Engineer: The target is the cell division protein FtsK from Pseudonocardiaceae, possibly a single domain: MDDVEGSTLLADIASIFGADEDKLWSETVVSRLAELRPSVYGPWAEQESKAMAAQLAATLKPYGVRTGQVWGTDSATGKGANRRGITRDDITGAITDGD

The starting antibody Fv is: VH: QVQLQQSDAELVKPGASVKISCKASGYTFDMGLLHWVKQKPEQGLEWIGYIISWINKGKYNEKFKGKATLTADKSSSTAYMQLNSLTSEDSAVYFCKMQFPGYWGQGTTLTVSS VL: DIVMTQSQKFMSTSLGNRVSVTCKASQNVGGLVAWFQQKPGQSPKTLIYSASYRHSGVPDRFTGSGSGTDFTLTINNVQSEDLAEYFCQQEFSTPYTFGGGTKLEIK

Backbone model:
Amino acid sequence: MDDVEGSTLLADIASIFGADEDKLWSETVVSRLAELRPSVYGPWAEQESKAMAAQLAATLKPYGVRTGQVWGTDSATGKGANRRGITRDDITGAITDGD
Amino acid sequence: QVQLQQSDAELVKPGASVKISCKASGYTFDMGLLHWVKQKPEQGLEWIGYIISWINKGKYNEKFKGKATLTADKSSSTAYMQLNSLTSEDSAVYFCKMQFPGYWGQGTTLTVSS
Amino acid sequence: DIVMTQSQKFMSTSLGNRVSVTCKASQNVGGLVAWFQQKPGQSPKTLIYSASYRHSGVPDRFTGSGSGTDFTLTINNVQSEDLAEYFCQQEFSTPYTFGGGTKLEIK
Repeated sequence: MDDVEGSTLLADIASIFGADEDKLWSETVVSRLAELRPSVYGPWAEQESKAMAAQLAATLKPYGVRTGQVWGTDSATGKGANRRGITRDDITGAITDGD
Repeated sequence: QVQLQQSDAELVKPGASVKISCKASGYTFDMGLLHWVKQKPEQGLEWIGYIISWINKGKYNEKFKGKATLTADKSSSTAYMQLNSLTSEDSAVYFCKMQFPGYWGQGTTLTVSS
Repeated sequence: DIVMTQSQKFMSTSLGNRVSVTCKASQNVGGLVAWFQQKPGQSPKTLIYSASYRHSGVPDRFTGSGSGTDFTLTINNVQSEDLAEYFCQQEFSTPYTFGGGTKLEIK
């Protein structure tokens, strides 16, 4: 499961943010990654939400991306929640601009 | 379905620059990552780089740094590749491609001739 | 750079046969391989992504398999419209390199 190279991982995560989304819960990120590349990220999405968040946090740590508390609204219940997540800016900031 | 429509074939002189466009249309899918690929006659395919369309940030194959500049305009769903200081080695067909779904543009033929 | 090797540049077969196109990566690329079809005079089309997942609209006679370094595109019940060149690409690490291609001819 650690076989995705960092430049691909960061690009994949950046690609699954919608145009108007500046932050996402880790479980949302993992679910979208699993659709994008099921052979790599599919197993991540088969875990419970806390394990998904832990997986994402551990995988991003070497690239200097920290997860944090993200306020959002659960679309299924309409209730607000504070869950682990990431910002688009942190991901795009970690992507090298090239030389 | 998403359709990628590229700009018309170009015939240019050595030393010039060219800007090739790739417009996404159709389905409500966001552009995400858009890749650029070079194909010379009787040669394989070369990956040039990708652009993340809504942030104008991308990654380049080292071979193409300084040669290619990738940009995007999210308001028009159009990506661009500028090729500078053209030589005959730049004559090729250039494709844009969505990462997912993996749709390809029709290609833009560039001919660099004196 | 990761080298993707398609050892057979040309393959010839008959209608209805089964053919396998192979691709070997110079290092472990996990399941991050795609396969493309390019018919004469056309742009490439994506057949397979993530090693084994068919792109939308691709007939189920096209199957992808493999992981790590050895990958195979299998075409069952070859049809006349399968006359094309087939390319693999690794998407594990930049630069995302392609195999050299395999041209399929149908007798």

Where does it sit?

Analyst: Across target helices carrying T8, A11, L36, P38, S39 and I95, and loops including V4, E5 and R37. Binder residues are marked HC or LC for heavy or light chain, numbered sequentially along each; unmarked residues are the target's. All structures and changes in binding here are computed, and none is confirmed by measurement.

Engineer: Assess whether HC G58->P, in CDR-H2, damages binding.

Analyst: It doesn't; predicted binding is stable. The glycine only grazes D97 and the proline makes no lasting contact, so there seems little to lose.

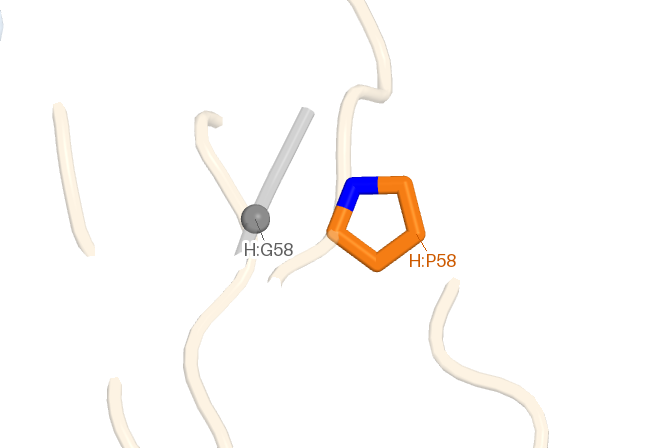
HC G58->P, with no target residue near enough to draw; close-ups show old side chains gray, new ones orange and target residues blue. Dashes in these pictures mark polar contacts in a single prediction; only those that persist from model to model count as bonds in the text.

Engineer: What is the net effect of LC L32->E, in CDR-L1?

Analyst: No net effect is predicted. Glutamate keeps leucine's contacts with R37 and V40, adding a salt bridge to R37 and a hydrogen bond to S39. But LC E91 loses its own bridge to R37, so the mutant may just trade one acid for another.

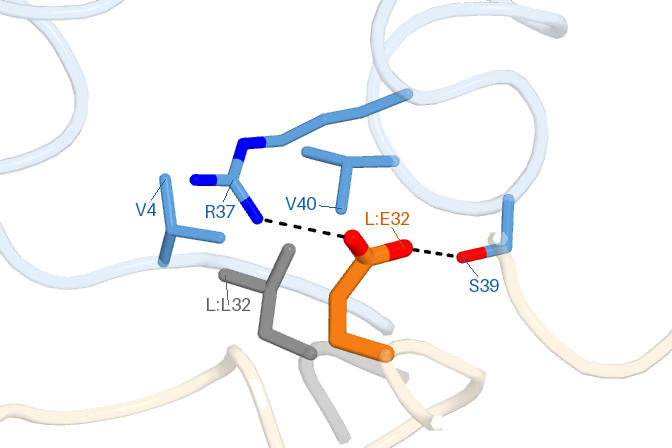
LC L32->E beside target V4, R37, S39 and V40.

Engineer: Does HC F100->Y, in CDR-H3, leave binding better or worse?

Analyst: Neither; modelled binding looks about equal. The ring still lies against L36, now also meets I16, and the tyrosine hydrogen-bonds to E35, without evident benefit.

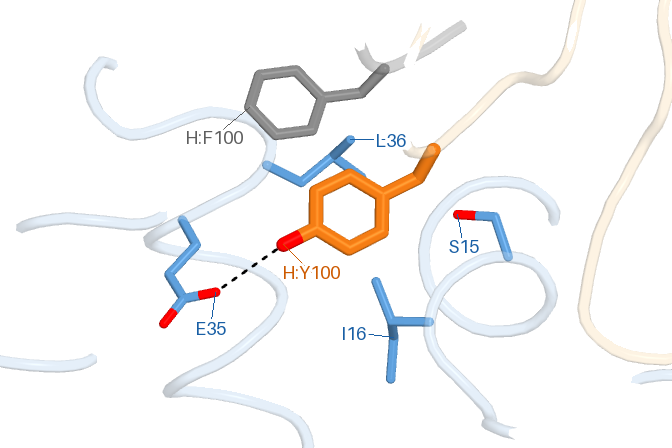
HC F100->Y beside target S15, I16, E35 and L36.

Engineer: Evaluate the effect of HC D30->Y, in CDR-H1, on affinity.

Analyst: No discernible effect on predicted affinity. Aspartate brushes G18 and A19, and tyrosine finds no stable partner, suggesting a peripheral position.

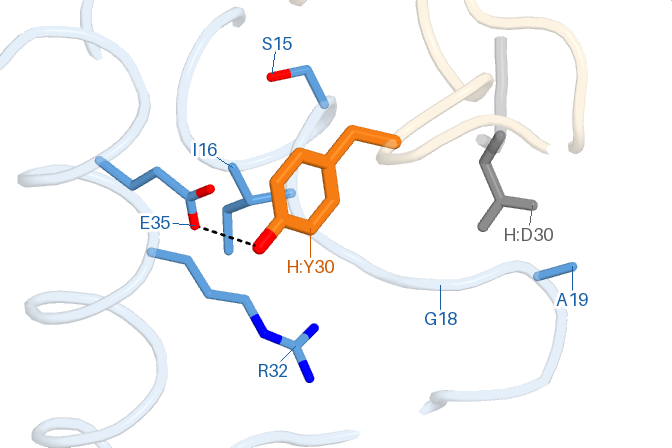
HC D30->Y near target S15, I16, G18 and A19.

Engineer: HC Y50->F, in CDR-H2: better binder, worse, or equivalent?

Analyst: Equivalent, as computed. Either ring rests against A11, so the hydroxyl appears dispensable.

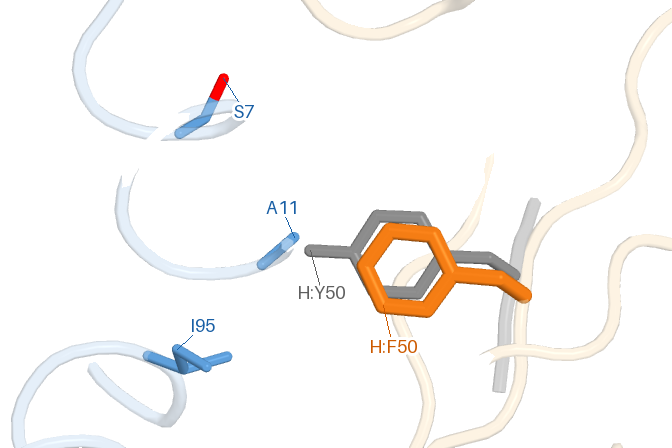
HC Y50->F beside target S7, A11 and I95.

Engineer: Does LC F92->Y, in CDR-L3, damage binding?

Analyst: It doesn't; predicted binding improves, and this mutant becomes the running best. Tyrosine keeps the packing against E5 and the backbone hydrogen bond to T8, but loses V4. A hydroxyl may suit this acidic loop, though no new contact explains the gain.

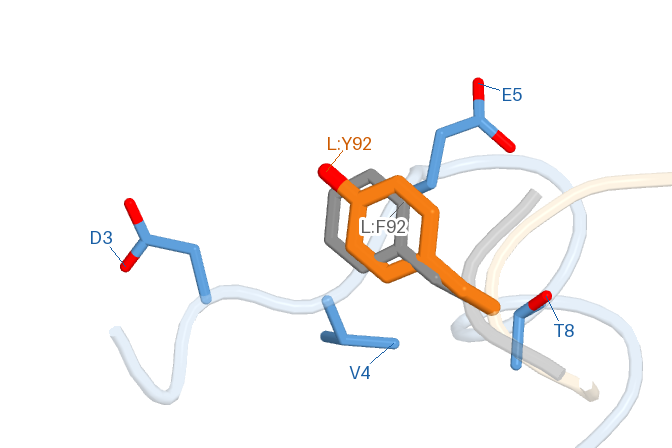
LC F92->Y beside target D3, V4, E5 and T8.

Engineer: What is the net effect of then making LC Y92->D?

Analyst: A large net loss in predicted binding. The backbone bond to T8 survives, but packing against E5 goes, and HC K59 lets go of I95. Removing the ring and placing a negative charge near D3 and E5 probably both hurt.

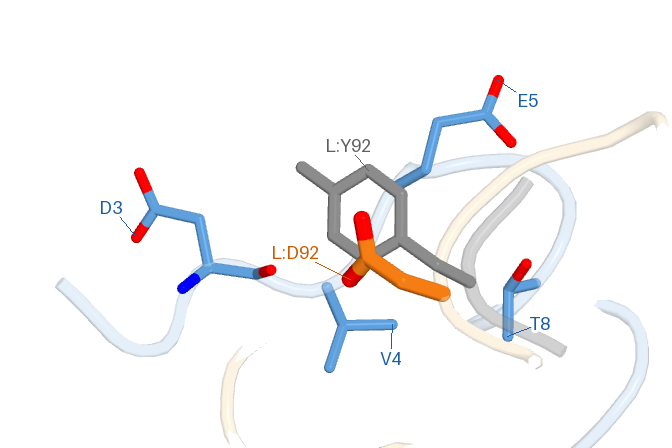
LC Y92->D beside target D3, V4, E5 and T8.

Engineer: Is the framework mutation LC Y49->R better or worse than the running best?

Analyst: Worse, by prediction. Tyrosine lies against P38, whereas arginine hydrogen-bonds to the backbone of E35. Aromatic faces pair well with proline rings, and the new bond apparently cannot replace that.

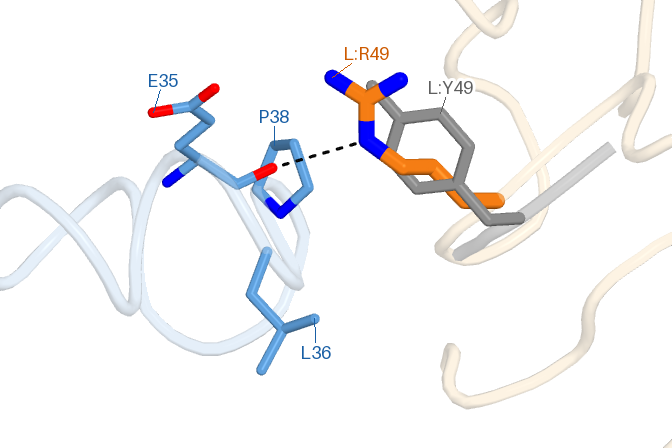
LC Y49->R beside target E35, L36 and P38.

Engineer: How does LC Y53->K, in CDR-L2, affect affinity?

Analyst: Predicted affinity decreases sharply. Tyrosine covers P38 and S39, while lysine hardly reaches P38. A flexible, charged chain seems a poor substitute for a flat ring here.

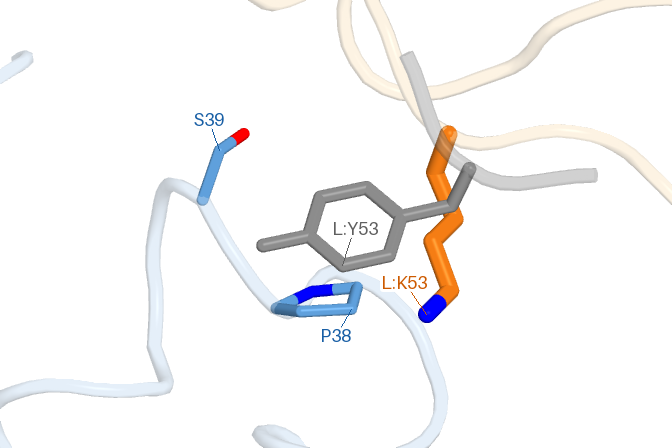
LC Y53->K beside target P38 and S39.

Engineer: Evaluate LC L32->N: better, worse, or equivalent?

Analyst: A better binder in the prediction, and the new running best. Asparagine gives up leucine's packing with R37 and V40 and hydrogen-bonds to the backbone of D3. The backbone of LC G31 now bonds to D2, while LC Y92 meets D3 and pairs backbones with E5. The small amide plausibly lets the target's N-terminal loop settle against the light chain.

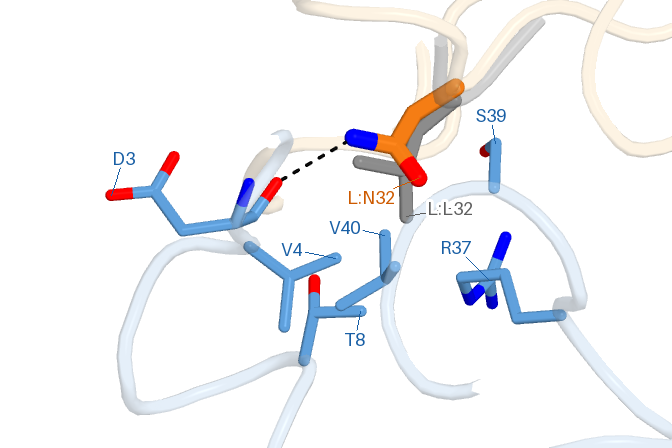
LC L32->N among target D3, V4, T8, R37, S39 and V40.

Engineer: Assess whether HC L33->S, in CDR-H1, damages binding.

Analyst: It does; predicted binding suffers badly. Leucine sits against A11, but serine merely skims S15, and neighbouring contacts shift, with HC I52 leaving I95 for A11. Alanine's small methyl surface probably needs a larger nonpolar partner.

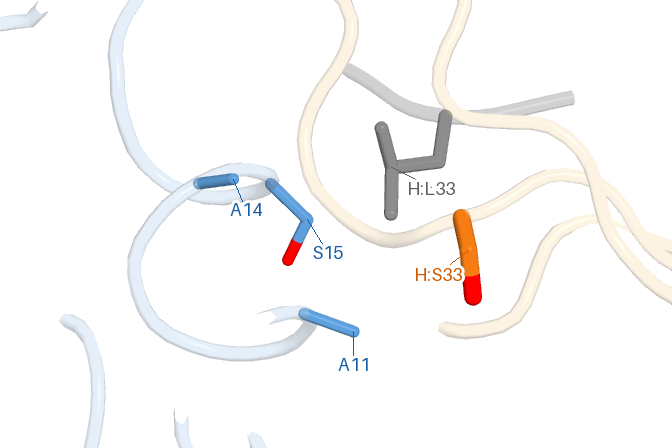
HC L33->S beside target A11, A14 and S15.

Engineer: What is the net effect of LC S50->L, in CDR-L2?

Analyst: A net loss in modelled binding. Serine hydrogen-bonds to both the side chain and backbone of S39. Leucine touches R37 and P38 instead, and LC Y49 loses P38. The new packing seems not to repay the lost bonds.

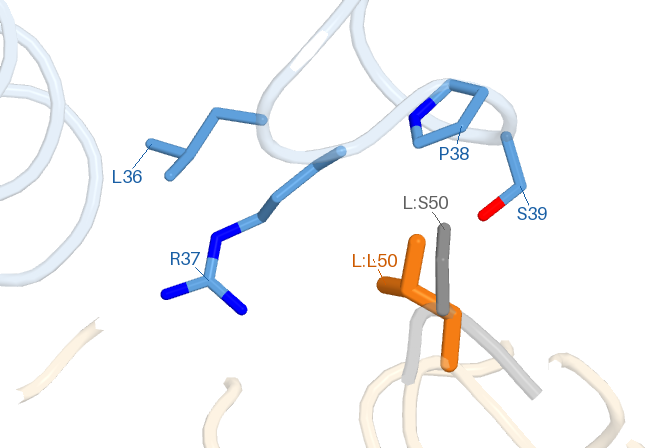
LC S50->L beside target L36, R37, P38 and S39.

Engineer: Does LC E91->Y, in CDR-L3, leave binding better or worse?

Analyst: Worse, as computed. The salt bridge to R37 gives way to packing and a backbone hydrogen bond with that arginine. No other acid takes over the bridge, which likely accounts for the loss.

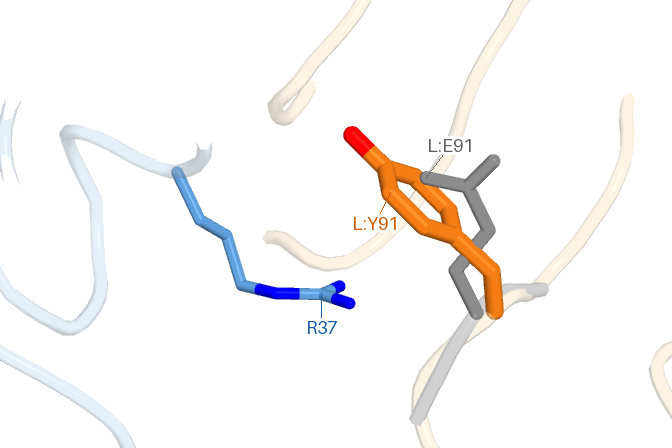
LC E91->Y beside target R37.

Engineer: Evaluate the effect of LC N32->W on affinity.

Analyst: Predicted affinity falls steeply. Tryptophan contacts V4, T8, R37 and V40, but the hydrogen bond to D3 disappears, along with the neighbours' backbone bonds to D2 and E5. Its bulk probably displaces the loop that asparagine holds.

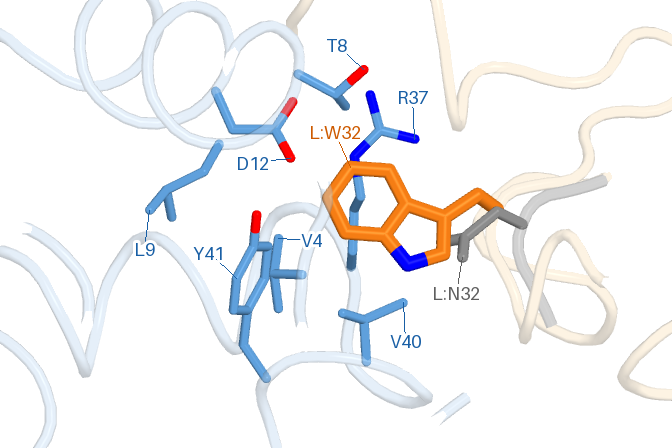
LC N32->W among target V4, T8, D12, R37, V40 and Y41.

Engineer: HC L33->N: better binder, worse, or equivalent?

Analyst: A much worse binder, by prediction. The mutant cannot be placed reliably on the target, so its contacts are unknown. Like the serine result, this suggests that a polar side chain cannot replace leucine against A11.

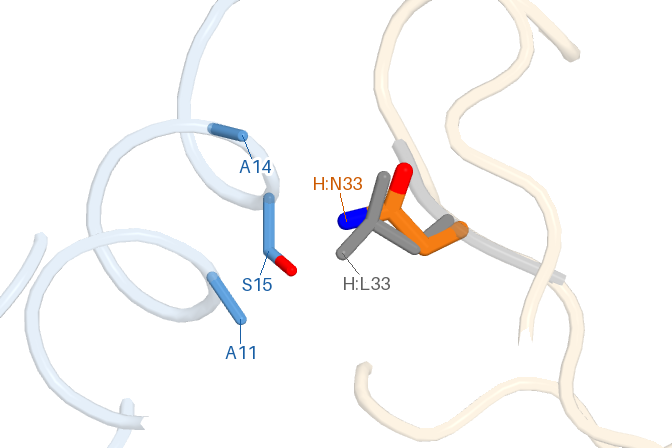
HC L33->N overlaid on the earlier design's pose, beside target A11, A14 and S15.

Engineer: Which design comes out best overall?

Analyst: The one carrying LC L32->N/F92->Y, predicted to bind far better than the start, with a confidently modelled interface: VH: QVQLQQSDAELVKPGASVKISCKASGYTFDMGLLHWVKQKPEQGLEWIGYIISWINKGKYNEKFKGKATLTADKSSSTAYMQLNSLTSEDSAVYFCKMQFPGYWGQGTTLTVSS VL: DIVMTQSQKFMSTSLGNRVSVTCKASQNVGGNVAWFQQKPGQSPKTLIYSASYRHSGVPDRFTGSGSGTDFTLTINNVQSEDLAEYFCQQEYSTPYTFGGGTKLEIK

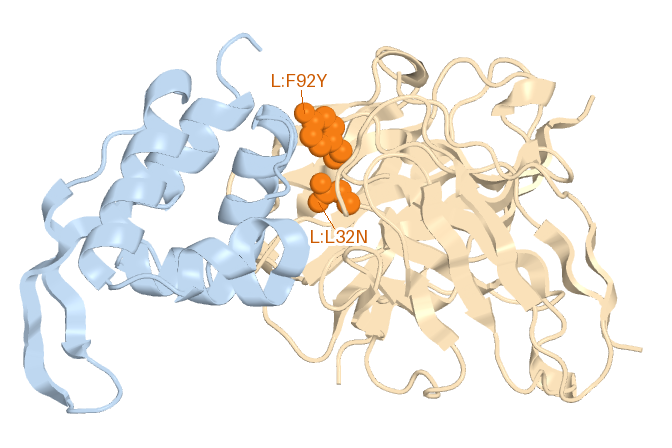
The final complex, with the target pale blue, the binder pale orange and the changed side chains as orange spheres.

Engineer: What does this target want from a binder?

Analyst: The predictions favor a small amide at LC N32 and an aromatic ring at LC Y92, which together engage the acidic N-terminal loop. They favor rings at LC Y49 and LC Y53 against P38, a small hydroxyl at LC S50 for S39, an acid at LC E91 for R37, and nonpolar bulk at HC L33 against A11. HC positions 30, 50, 58 and 100 tolerate the substitutions tried.

The predictions weigh against an acid at LC 92, tryptophan at LC 32, polar residues at HC 33, positive charges replacing the rings by P38, and trading the bonds to S39 or the salt bridge to R37 for extra packing.